How does a nanobody grip a surface that mixes exposed backbone, greasy side chains and charges of both signs? The target is a KH domain-containing protein from Gongylonema pulchrum, and the site is a β-strand flanked by helices and loops. Every polar group buried here gives up water and needs a partner in return. All structures and binding effects below are computed predictions, not experimental findings.

Target sequence: MGLLPSGGFLFKTSLNLVRRILSPGSKLLKLIGEDVKFEITCGFNGRIWIKGLNIRETIAVYRIIRDSEFIAEPDIPILVDKQIRQLRGFPVDNEMNI

Starting nanobody: QVQLVESGGGLVQAGDSLRLSCAASGRTSSLYYMAWFRQAPGKEREFVAAIDWDDGSTYYADSVRGRFTISKDNAKNTVNLRMNSLKSEDTAIYYCAASGLKITIGPFRPDLFSYWGQGTQVTVSS

Predicted structure:
């Protein structure tokens, strides 16, 4: 939990997750970036800062990264697609006023 | 979906200049970076230059710094690579690439770019 006044979201995770998502074998960040424009900075202390175009997209990116920790690499596209559909999904009960 | 189309490649002599262009279409507002990569025969695709789509900041591989200039034209959604003082070592297929991802740690890696053009050949003869 860490929405910043200047924008973006700061959170802490495991060093193993940071190393995994930055590795050449990981498709996670690229797949998110196909649908969401975002910036990411990863620290060696396990802190991650992310910023999308708005708060909704920033939190969606956070949820995808958080939820990816224990997902096998072949299942990462499924996770990303599911979360992006929720982000871009249709109004479920009533049309939303924006 | 973003589509990228390169143009401007060709055969030139060492010391000449050449200008590559990359036209982007589709959801270009989703982009953070547009970049040029190149691949010489038998080598891996390597970073050449990139430009931040929002603020215009430019980045160059050490091998081209001072000789190549990347620029953008927001009205045409194009990115240009002006290549001066060309060397035989610059012979390669040049690819335009784009990404909605900005990583502030590490180099511009090809595996982080989602959209790619078909490439344009640049051949520098001595």
């Amino acid at each position: 939990m860490g929405l910043l006044p200047s924008g973006g979201f700061l959170f802490k995770t495991s060093l193993n997750l940071v190393r995994r998502i930055l590795s050449p074998g990981s498709k996670l960040l690229k797949l998110i970036g196909e649908d969401v424009k975002f910036e990411i900075t990863c620290g060696f202390n396990g802190r991650i800062w992310i910023k999308g175009l708005n708060i909704r997209e920033t939190i969606a990116v956070y949820r995808i990264i958080r939820d990816s920790e224990f997902i096998a690499e072949p299942d990462i596209p499924i996770l990303v697609d599911k979360q992006i559909r929720q982000l871009r999904g249709f109004p479920v009960d009533n049309e939303m006023n924006i | 979906q973003v589509q990228l189309v390169e143009s401007g490649g060709g055969l030139v002599q060492a010391g000449d200049s050449l200008r590559l262009s990359c036209a982007a279409s589709g959801r270009t507002s989703s982009l953070y970076y547009m970049a040029w990569f190149r691949q010489a025969p038998g080598k891996e695709r390597e970073f050449v230059a990139a430009i931040d789509w929002d603020d215009g900041s430019t980045y160059y591989a050490d091998s081209v710094r001072g000789r190549f200039t990347i620029s953008k034209d927001n009205a045409k959604n194009t990115v240009n690579l002006r290549m001066n003082s060309l060397k035989s070592e610059d012979t390669a297929i040049y690819y335009c690439a784009a990404s909605g991802l900005k990583i502030t740690i590490g180099p511009f890696r090809p595996d982080l770019f989602s959209y790619w053009g078909q490439g344009t050949q640049v051949t520098v003869s001595s």

Residues are numbered sequentially along each chain, not by an antibody scheme. Mutations are always in the binder, and target residues are labeled as such.

At the start, the binder's CDR3 loop, from Gly100 to Thr104, makes backbone hydrogen bonds with target Phe38 and Ile40. Asp54 in CDR2 forms a salt bridge with target Lys37. Each variant is compared with the working design, the best so far.

## Variant 1: S29G

Ser29 in CDR1 only grazes target Lys37. For binding to the target, S29G has no predicted effect. Glycine keeps the same marginal contact, suggesting that the hydroxyl contributes little. The working design is unchanged.

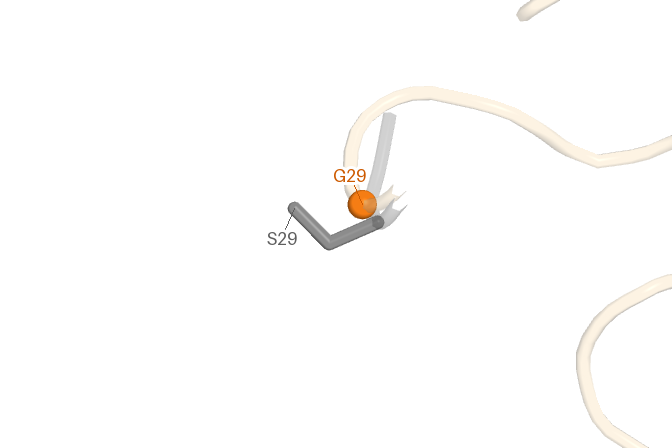
S29G with no target residue near enough to draw; in all close-ups, old side chains are gray, new ones orange and target residues blue. These views use one predicted model apiece and draw its polar contacts as dashes; the text follows the consensus of the predictions, so the two can differ.

## Variant 2: Y32R+L112F

Tyr32 in CDR1 lies against target Lys37, Phe38 and Glu39, while Leu112 in CDR3 brushes target Lys30. With Y32R+L112F, the modelled hold is neither tighter nor looser. Of those strand residues, Arg32 retains only Lys37, and Phe112 makes only glancing contacts. New hydrogen bonds from Gly100, Arg109 and Ser114 may offset the lost packing. Neither mutation is kept.

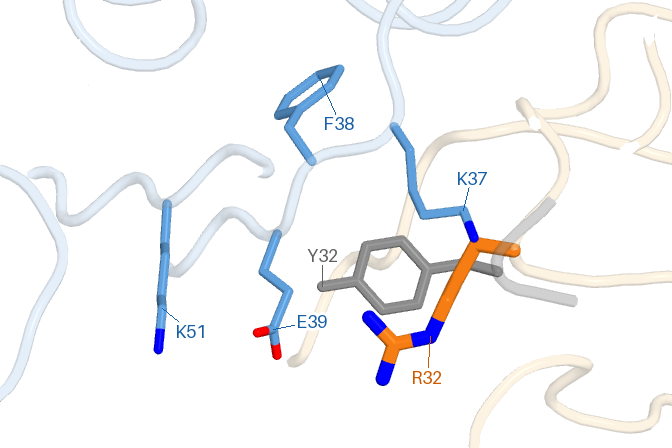
Y32R with target Lys37, Phe38, Glu39 and Lys51.

## Variant 3: G106L

Gly106 in CDR3 has no lasting contact with the target. Under G106L, predicted binding is improved. Leucine just reaches target Leu22, so it may shelter some hydrophobic surface, or restrain a loop that glycine leaves flexible. G106L enters the working design.

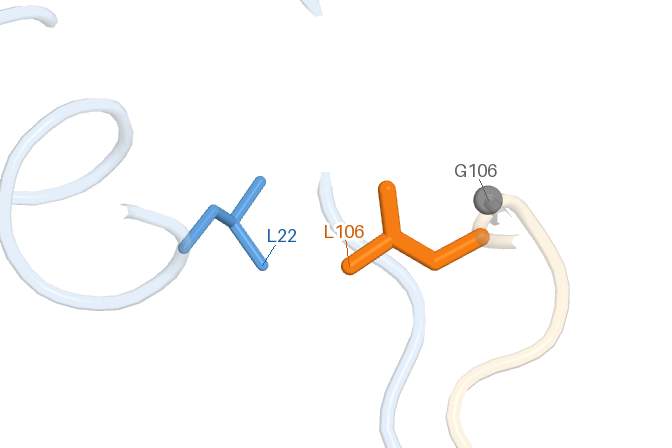
G106L with target Leu22.

## Variant 4: S30R+I103V

Ser30 in CDR1 skims target Lys37, and Ile103 in CDR3 rests on target Ile40. Adding S30R+I103V should make binding tighter. Arg30 forms a salt bridge with target Glu57, although it also approaches the like charge of target Arg88. Val103 keeps the Ile40 contact, and binder Asp111 now meets target Pro24. This variant cannot divide the credit, and both mutations are carried forward.

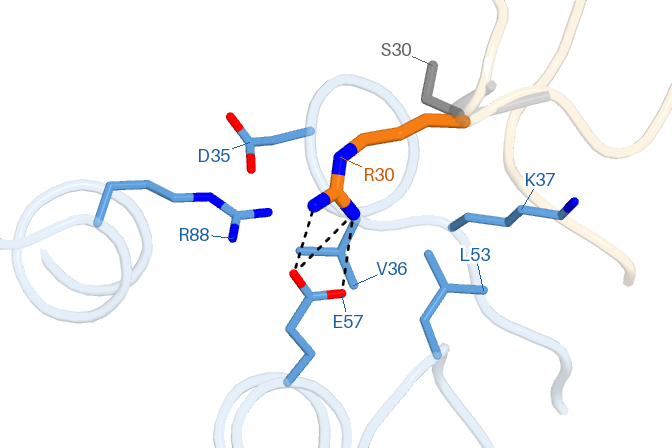
S30R with target Asp35, Val36, Lys37, Leu53, Glu57 and Arg88.

## Variant 5: Y32D

Y32D replaces the ring that covers target Lys37, Phe38 and Glu39. Against the working design, it likely loses on binding by a wide margin. No reliable pose emerges. A plausible reason is that aspartate removes the packing while placing a negative charge near target Glu39. Tyr32 stays.

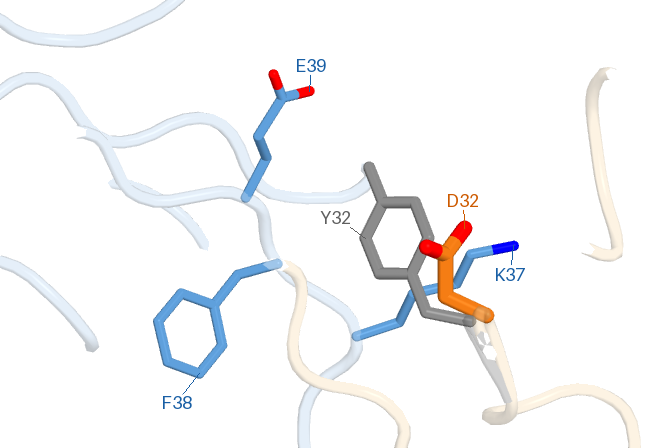
Y32D with target Lys37, Phe38 and Glu39.

## Variant 6: Y32E

Y32E puts a longer acid in place of the same ring on the target strand. The predicted effect is unfavorable. Glu32 packs only on target Lys37, and binder Asp111 leaves target Pro24. Arginine lost the same strand contacts in a variant that tied, so negative charge is the likelier problem. Tyr32 stays again.

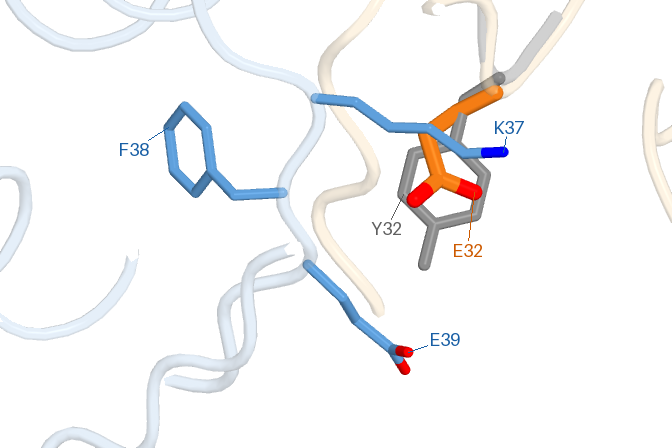
Y32E with target Lys37, Phe38 and Glu39.

## Variant 7: L101V

Leu101 in CDR3 sits against target Leu29 and Phe38. With L101V, the computed hold is tighter. Valine keeps only Phe38, but Thr104 now packs on target Thr41, and Ser114 gains contacts with target Lys30 and Glu34. A shorter, β-branched side chain suits strand geometry and may let the loop settle closer. L101V is adopted.

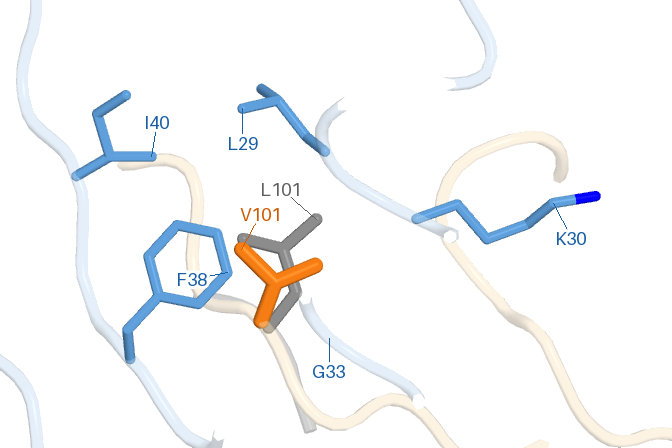
L101V with target Leu29, Lys30, Gly33, Phe38 and Ile40.

## Variant 8: M34V+P107E

Neither Met34 in CDR1 nor Pro107 in CDR3 steadily touches the target. Under M34V+P107E, predicted binding is preserved. The new residues also stay clear of the target, which probably explains the tie. The pair is not taken up here.

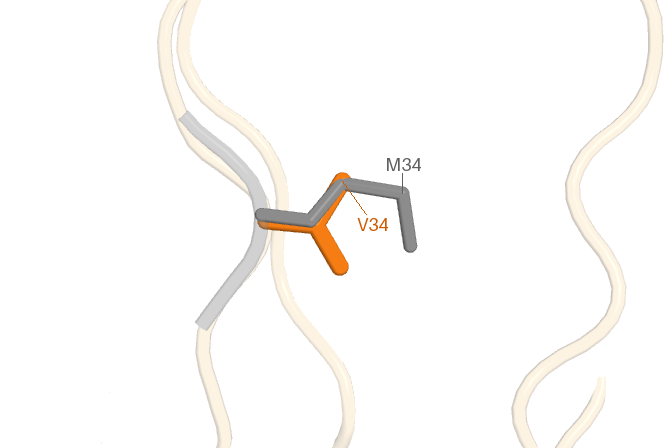
M34V with no target residue near enough to draw.

## Variant 9: S29G+L106P

Ser29 grazes target Lys37, while Leu106 by now packs on target Leu22. Adding S29G+L106P should make binding weaker. Pro106 loses its contact, Thr104 loses a hydrogen bond to the backbone of target Ile40, and Arg109 comes off target Pro24. Since S29G alone was neutral earlier, proline is the likely cause, perhaps because it bends the loop. Both mutations are dropped.

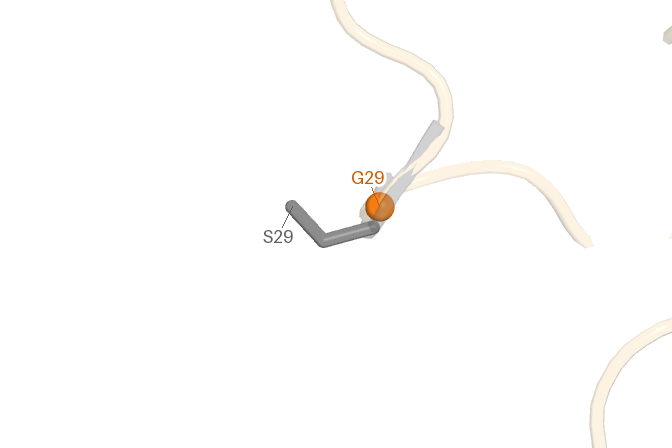
S29G with no target residue within drawing range.

## Variant 10: S114D

Ser114 in CDR3 nestles against target Lys30 and Glu34, hydrogen bonding to the backbone of the first and to the second. Against the working design, S114D likely loses heavily on binding. The model finds no dependable pose. Aspartate cannot donate the hydroxyl's hydrogen bond and probably repels target Glu34, despite the lysine nearby. Ser114 is retained.

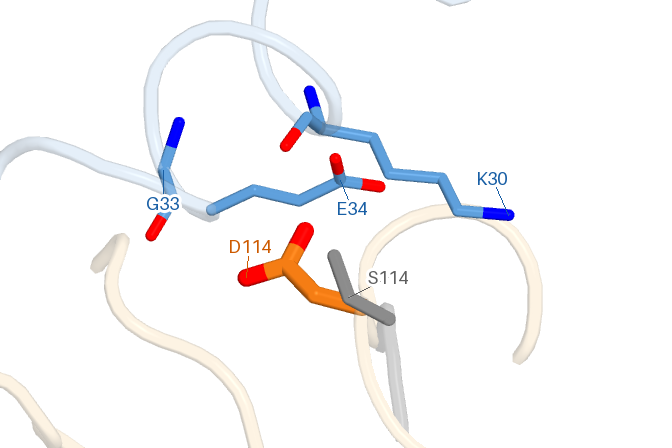
S114D with target Lys30, Gly33 and Glu34.

## Variant 11: R30E+D54T+V101A+Y115P

Arg30 and Asp54 form salt bridges with target Glu57 and Lys37, respectively. Val101 packs on target Phe38, and Tyr115 brushes target Glu34. The predicted effect of R30E+D54T+V101A+Y115P is strongly unfavorable.

Glu30 now faces the like charge of target Glu57, and Thr54 offers target Lys37 only a hydrogen bond. Ala101 still meets Phe38, but Pro115 has no steady contact. Binder Leu31, Tyr32 and Lys102 also lose polar links to the strand. Poorer charge pairing is a reasonable suspect, though no mutation is isolated. None is kept.

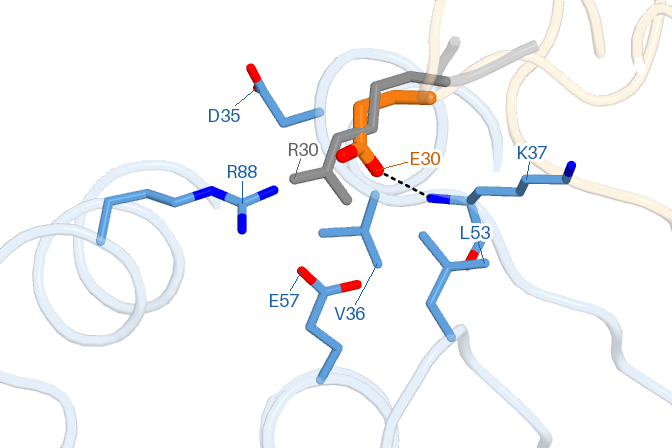
R30E with target Asp35, Val36, Lys37, Leu53, Glu57 and Arg88.

## Variant 12: V103I

Val103 rests on target Ile40, and V103I restores the starting residue. The modelled hold is looser. Isoleucine also reaches target Leu29, but Tyr32 and Lys102 lose their hydrogen bond and salt bridge to target Glu39. Its particular shape may shift the strand pairing, at a cost that new contacts do not repay. Val103 stays.

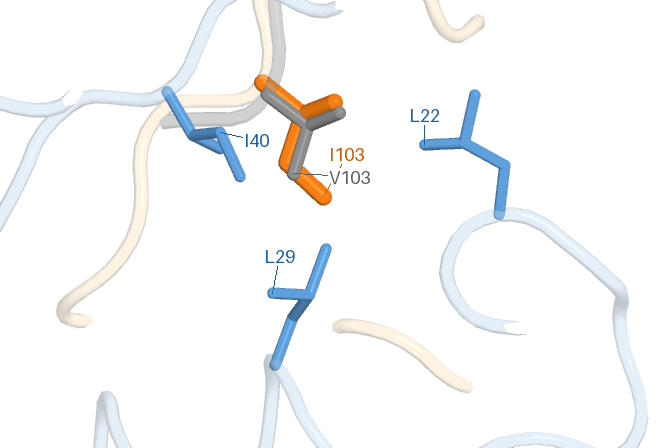
V103I with target Leu22, Leu29 and Ile40.

## Variant 13: M34V+I105G+L106M+P107E

Met34 and Pro107 have no steady contacts, Ile105 skims target Leu22 and Cys42, and Leu106 packs on target Leu22. Under M34V+I105G+L106M+P107E, predicted binding is improved. Met106 keeps the Leu22 contact, while the other three make no lasting ones, so contacts do not explain the gain. M34V+P107E tied earlier, which points tentatively to positions 105 and 106. All four join the working design.

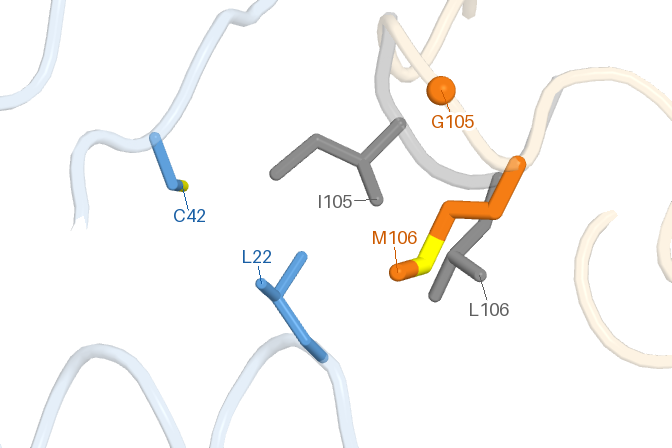
L106M and I105G with target Leu22 and Cys42.

## Variant 14: R30I

Arg30 pairs with target Glu57 and bonds to the backbone of target Asp35, while lying near target Arg88. Adding R30I should make binding no different. Ile30 packs on Asp35, and binder Arg27 takes over the backbone bond, though Ser114 loses some contacts. The salt bridge thus seems dispensable, perhaps because repulsion from Arg88 offsets it. Arg30 remains.

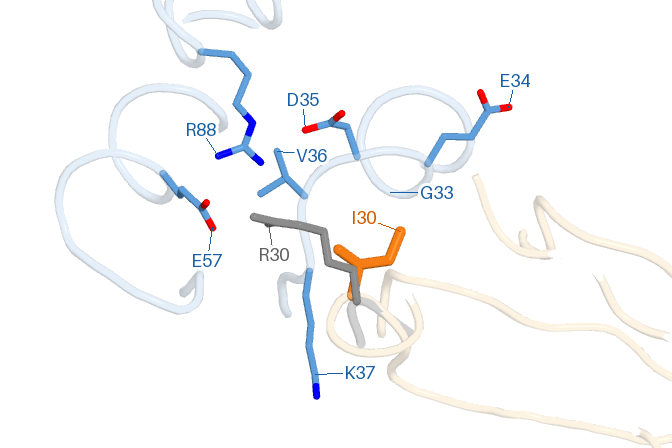
R30I with target Gly33, Glu34, Asp35, Val36, Lys37, Glu57 and Arg88.

## Variant 15: L31A

Leu31 in CDR1 hydrogen bonds through its backbone to target Lys37. Against the working design, L31A likely ties on binding. Alanine makes the same bond, so the leucine side chain appears to matter little. The mutation is not adopted.

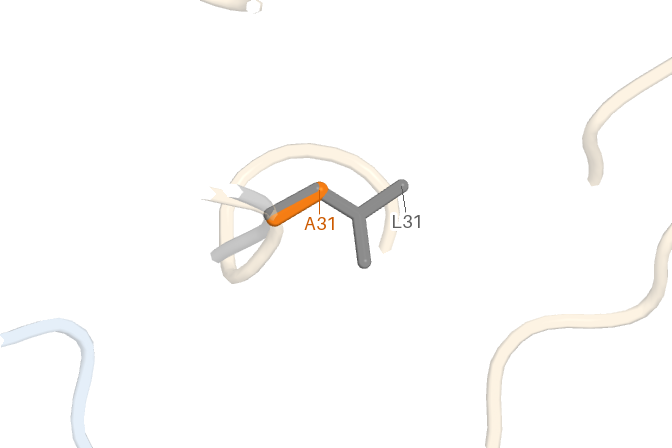
L31A with no target residue near enough to draw.

## Variant 16: Y32F+V103L

Tyr32 covers target Lys37, Phe38 and Glu39 and hydrogen bonds to the last, while Val103 contacts target Ile40. Y32F+V103L has no predicted effect on binding. Phe32 keeps the packing without the bond. Leu103 reaches target Leu22, Leu29 and Ile40, and binder Val101 and Leu112 also meet Leu29. Position 103 can evidently hold a larger residue, but more contact brings no net gain here. Neither mutation is kept.

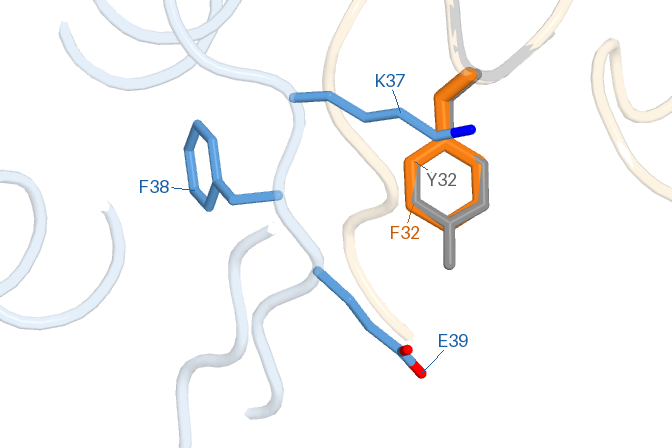
Y32F with target Lys37, Phe38 and Glu39.

## Variant 17: K102L+S114E

Lys102 pairs its backbone with target Phe38 and Ile40 and its charge with target Glu39. Ser114 sits against target Lys30 and Glu34. With K102L+S114E, the computed hold is far looser. The binder takes a different pose, with Leu102 bonding to the backbone of target Leu10 and Glu114 meeting target Tyr62 and Arg66. Losing a salt bridge and setting an acid beside Glu34 could each disfavor the original site. Both are discarded.

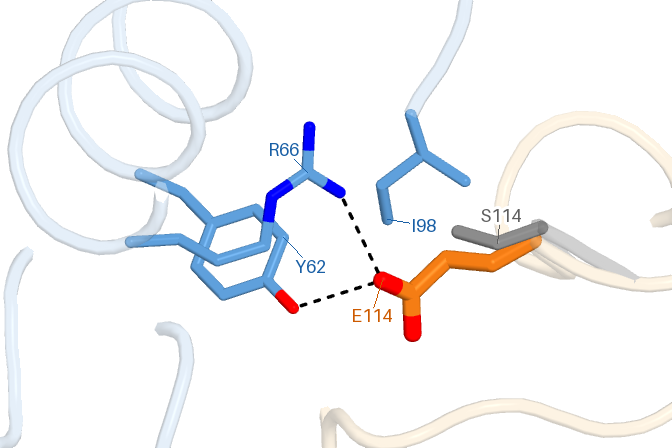
S114E, with the old binder laid onto the new pose, and target Tyr62, Arg66 and Ile98.

## Variant 18: R30S+V101L+K102P+S114D

Arg30 pairs with target Glu57, Val101 and Lys102 lie along the target strand, and Ser114 bonds to target Lys30 and Glu34. Under R30S+V101L+K102P+S114D, predicted binding is severely impaired. No trustworthy pose is found. S114D was already damaging alone, and proline lacks the backbone NH used in strand pairing, which may add to the harm. The working design stands.

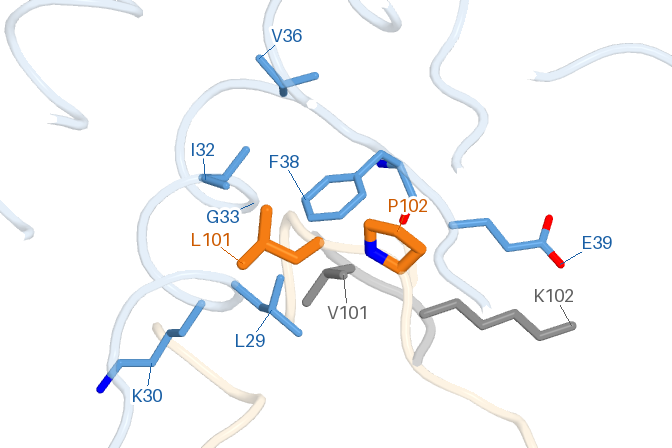
K102P and V101L, laid onto the earlier design's pose, with target Leu29, Lys30, Ile32, Gly33, Val36, Phe38 and Glu39.

## Variant 19: Y32F

Y32F removes only the hydroxyl from the ring that packs on the target strand and bonds to target Glu39. It should make binding no different. Phe32 still covers target Lys37, Phe38 and Glu39, so the hydrogen bond appears optional. Tyr32 is retained.

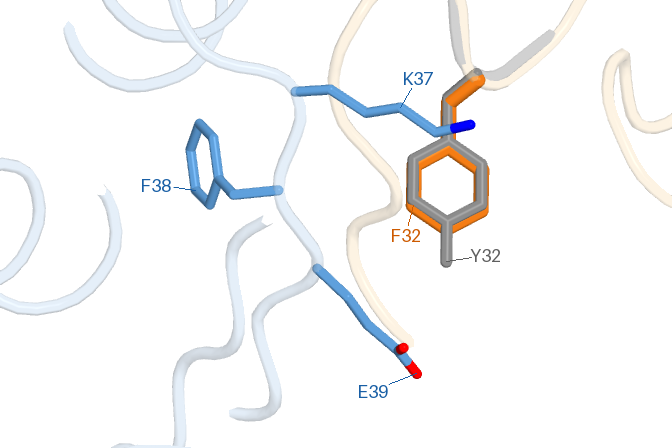
Y32F alone with target Lys37, Phe38 and Glu39.

## What the predictions favor

The best design is variant 13, which carries S30R+M34V+L101V+I103V+I105G+G106M+P107E relative to the start. Its modelled interface is confident, and its predicted binding is far better than the starting nanobody's.

Final sequence: QVQLVESGGGLVQAGDSLRLSCAASGRTSRLYYVAWFRQAPGKEREFVAAIDWDDGSTYYADSVRGRFTISKDNAKNTVNLRMNSLKSEDTAIYYCAASGVKVTGMEFRPDLFSYWGQGTQVTVSS

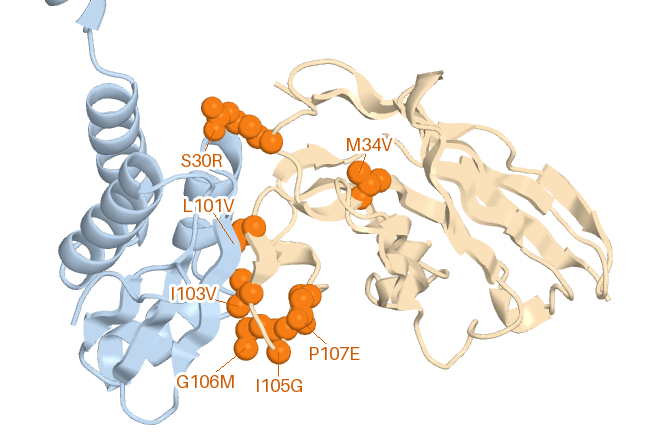
The final complex, with the target pale blue, the binder pale orange and side chains that differ from the start as orange spheres.

The predictions favor a binder whose residues 100 to 104 pair with the target strand at Phe38 and Ile40. Valine suits positions 101 and 103, although leucine at 103 is tolerated alongside Phe32. Lys102 complements target Glu39, and leucine or methionine at 106 covers target Leu22. Position 32 does well with an aromatic ring, with or without a hydroxyl, and the small, neutral Ser114 fits against the target helix. Positions 29 and 31 accept smaller residues, and position 30 accepts arginine or isoleucine.

Above all, the predictions disfavor acids at positions 32 and 114, beside target Glu39 and Glu34. Acid at 30 and proline at 102 or 106 are also best avoided, though that evidence comes only from combined mutations.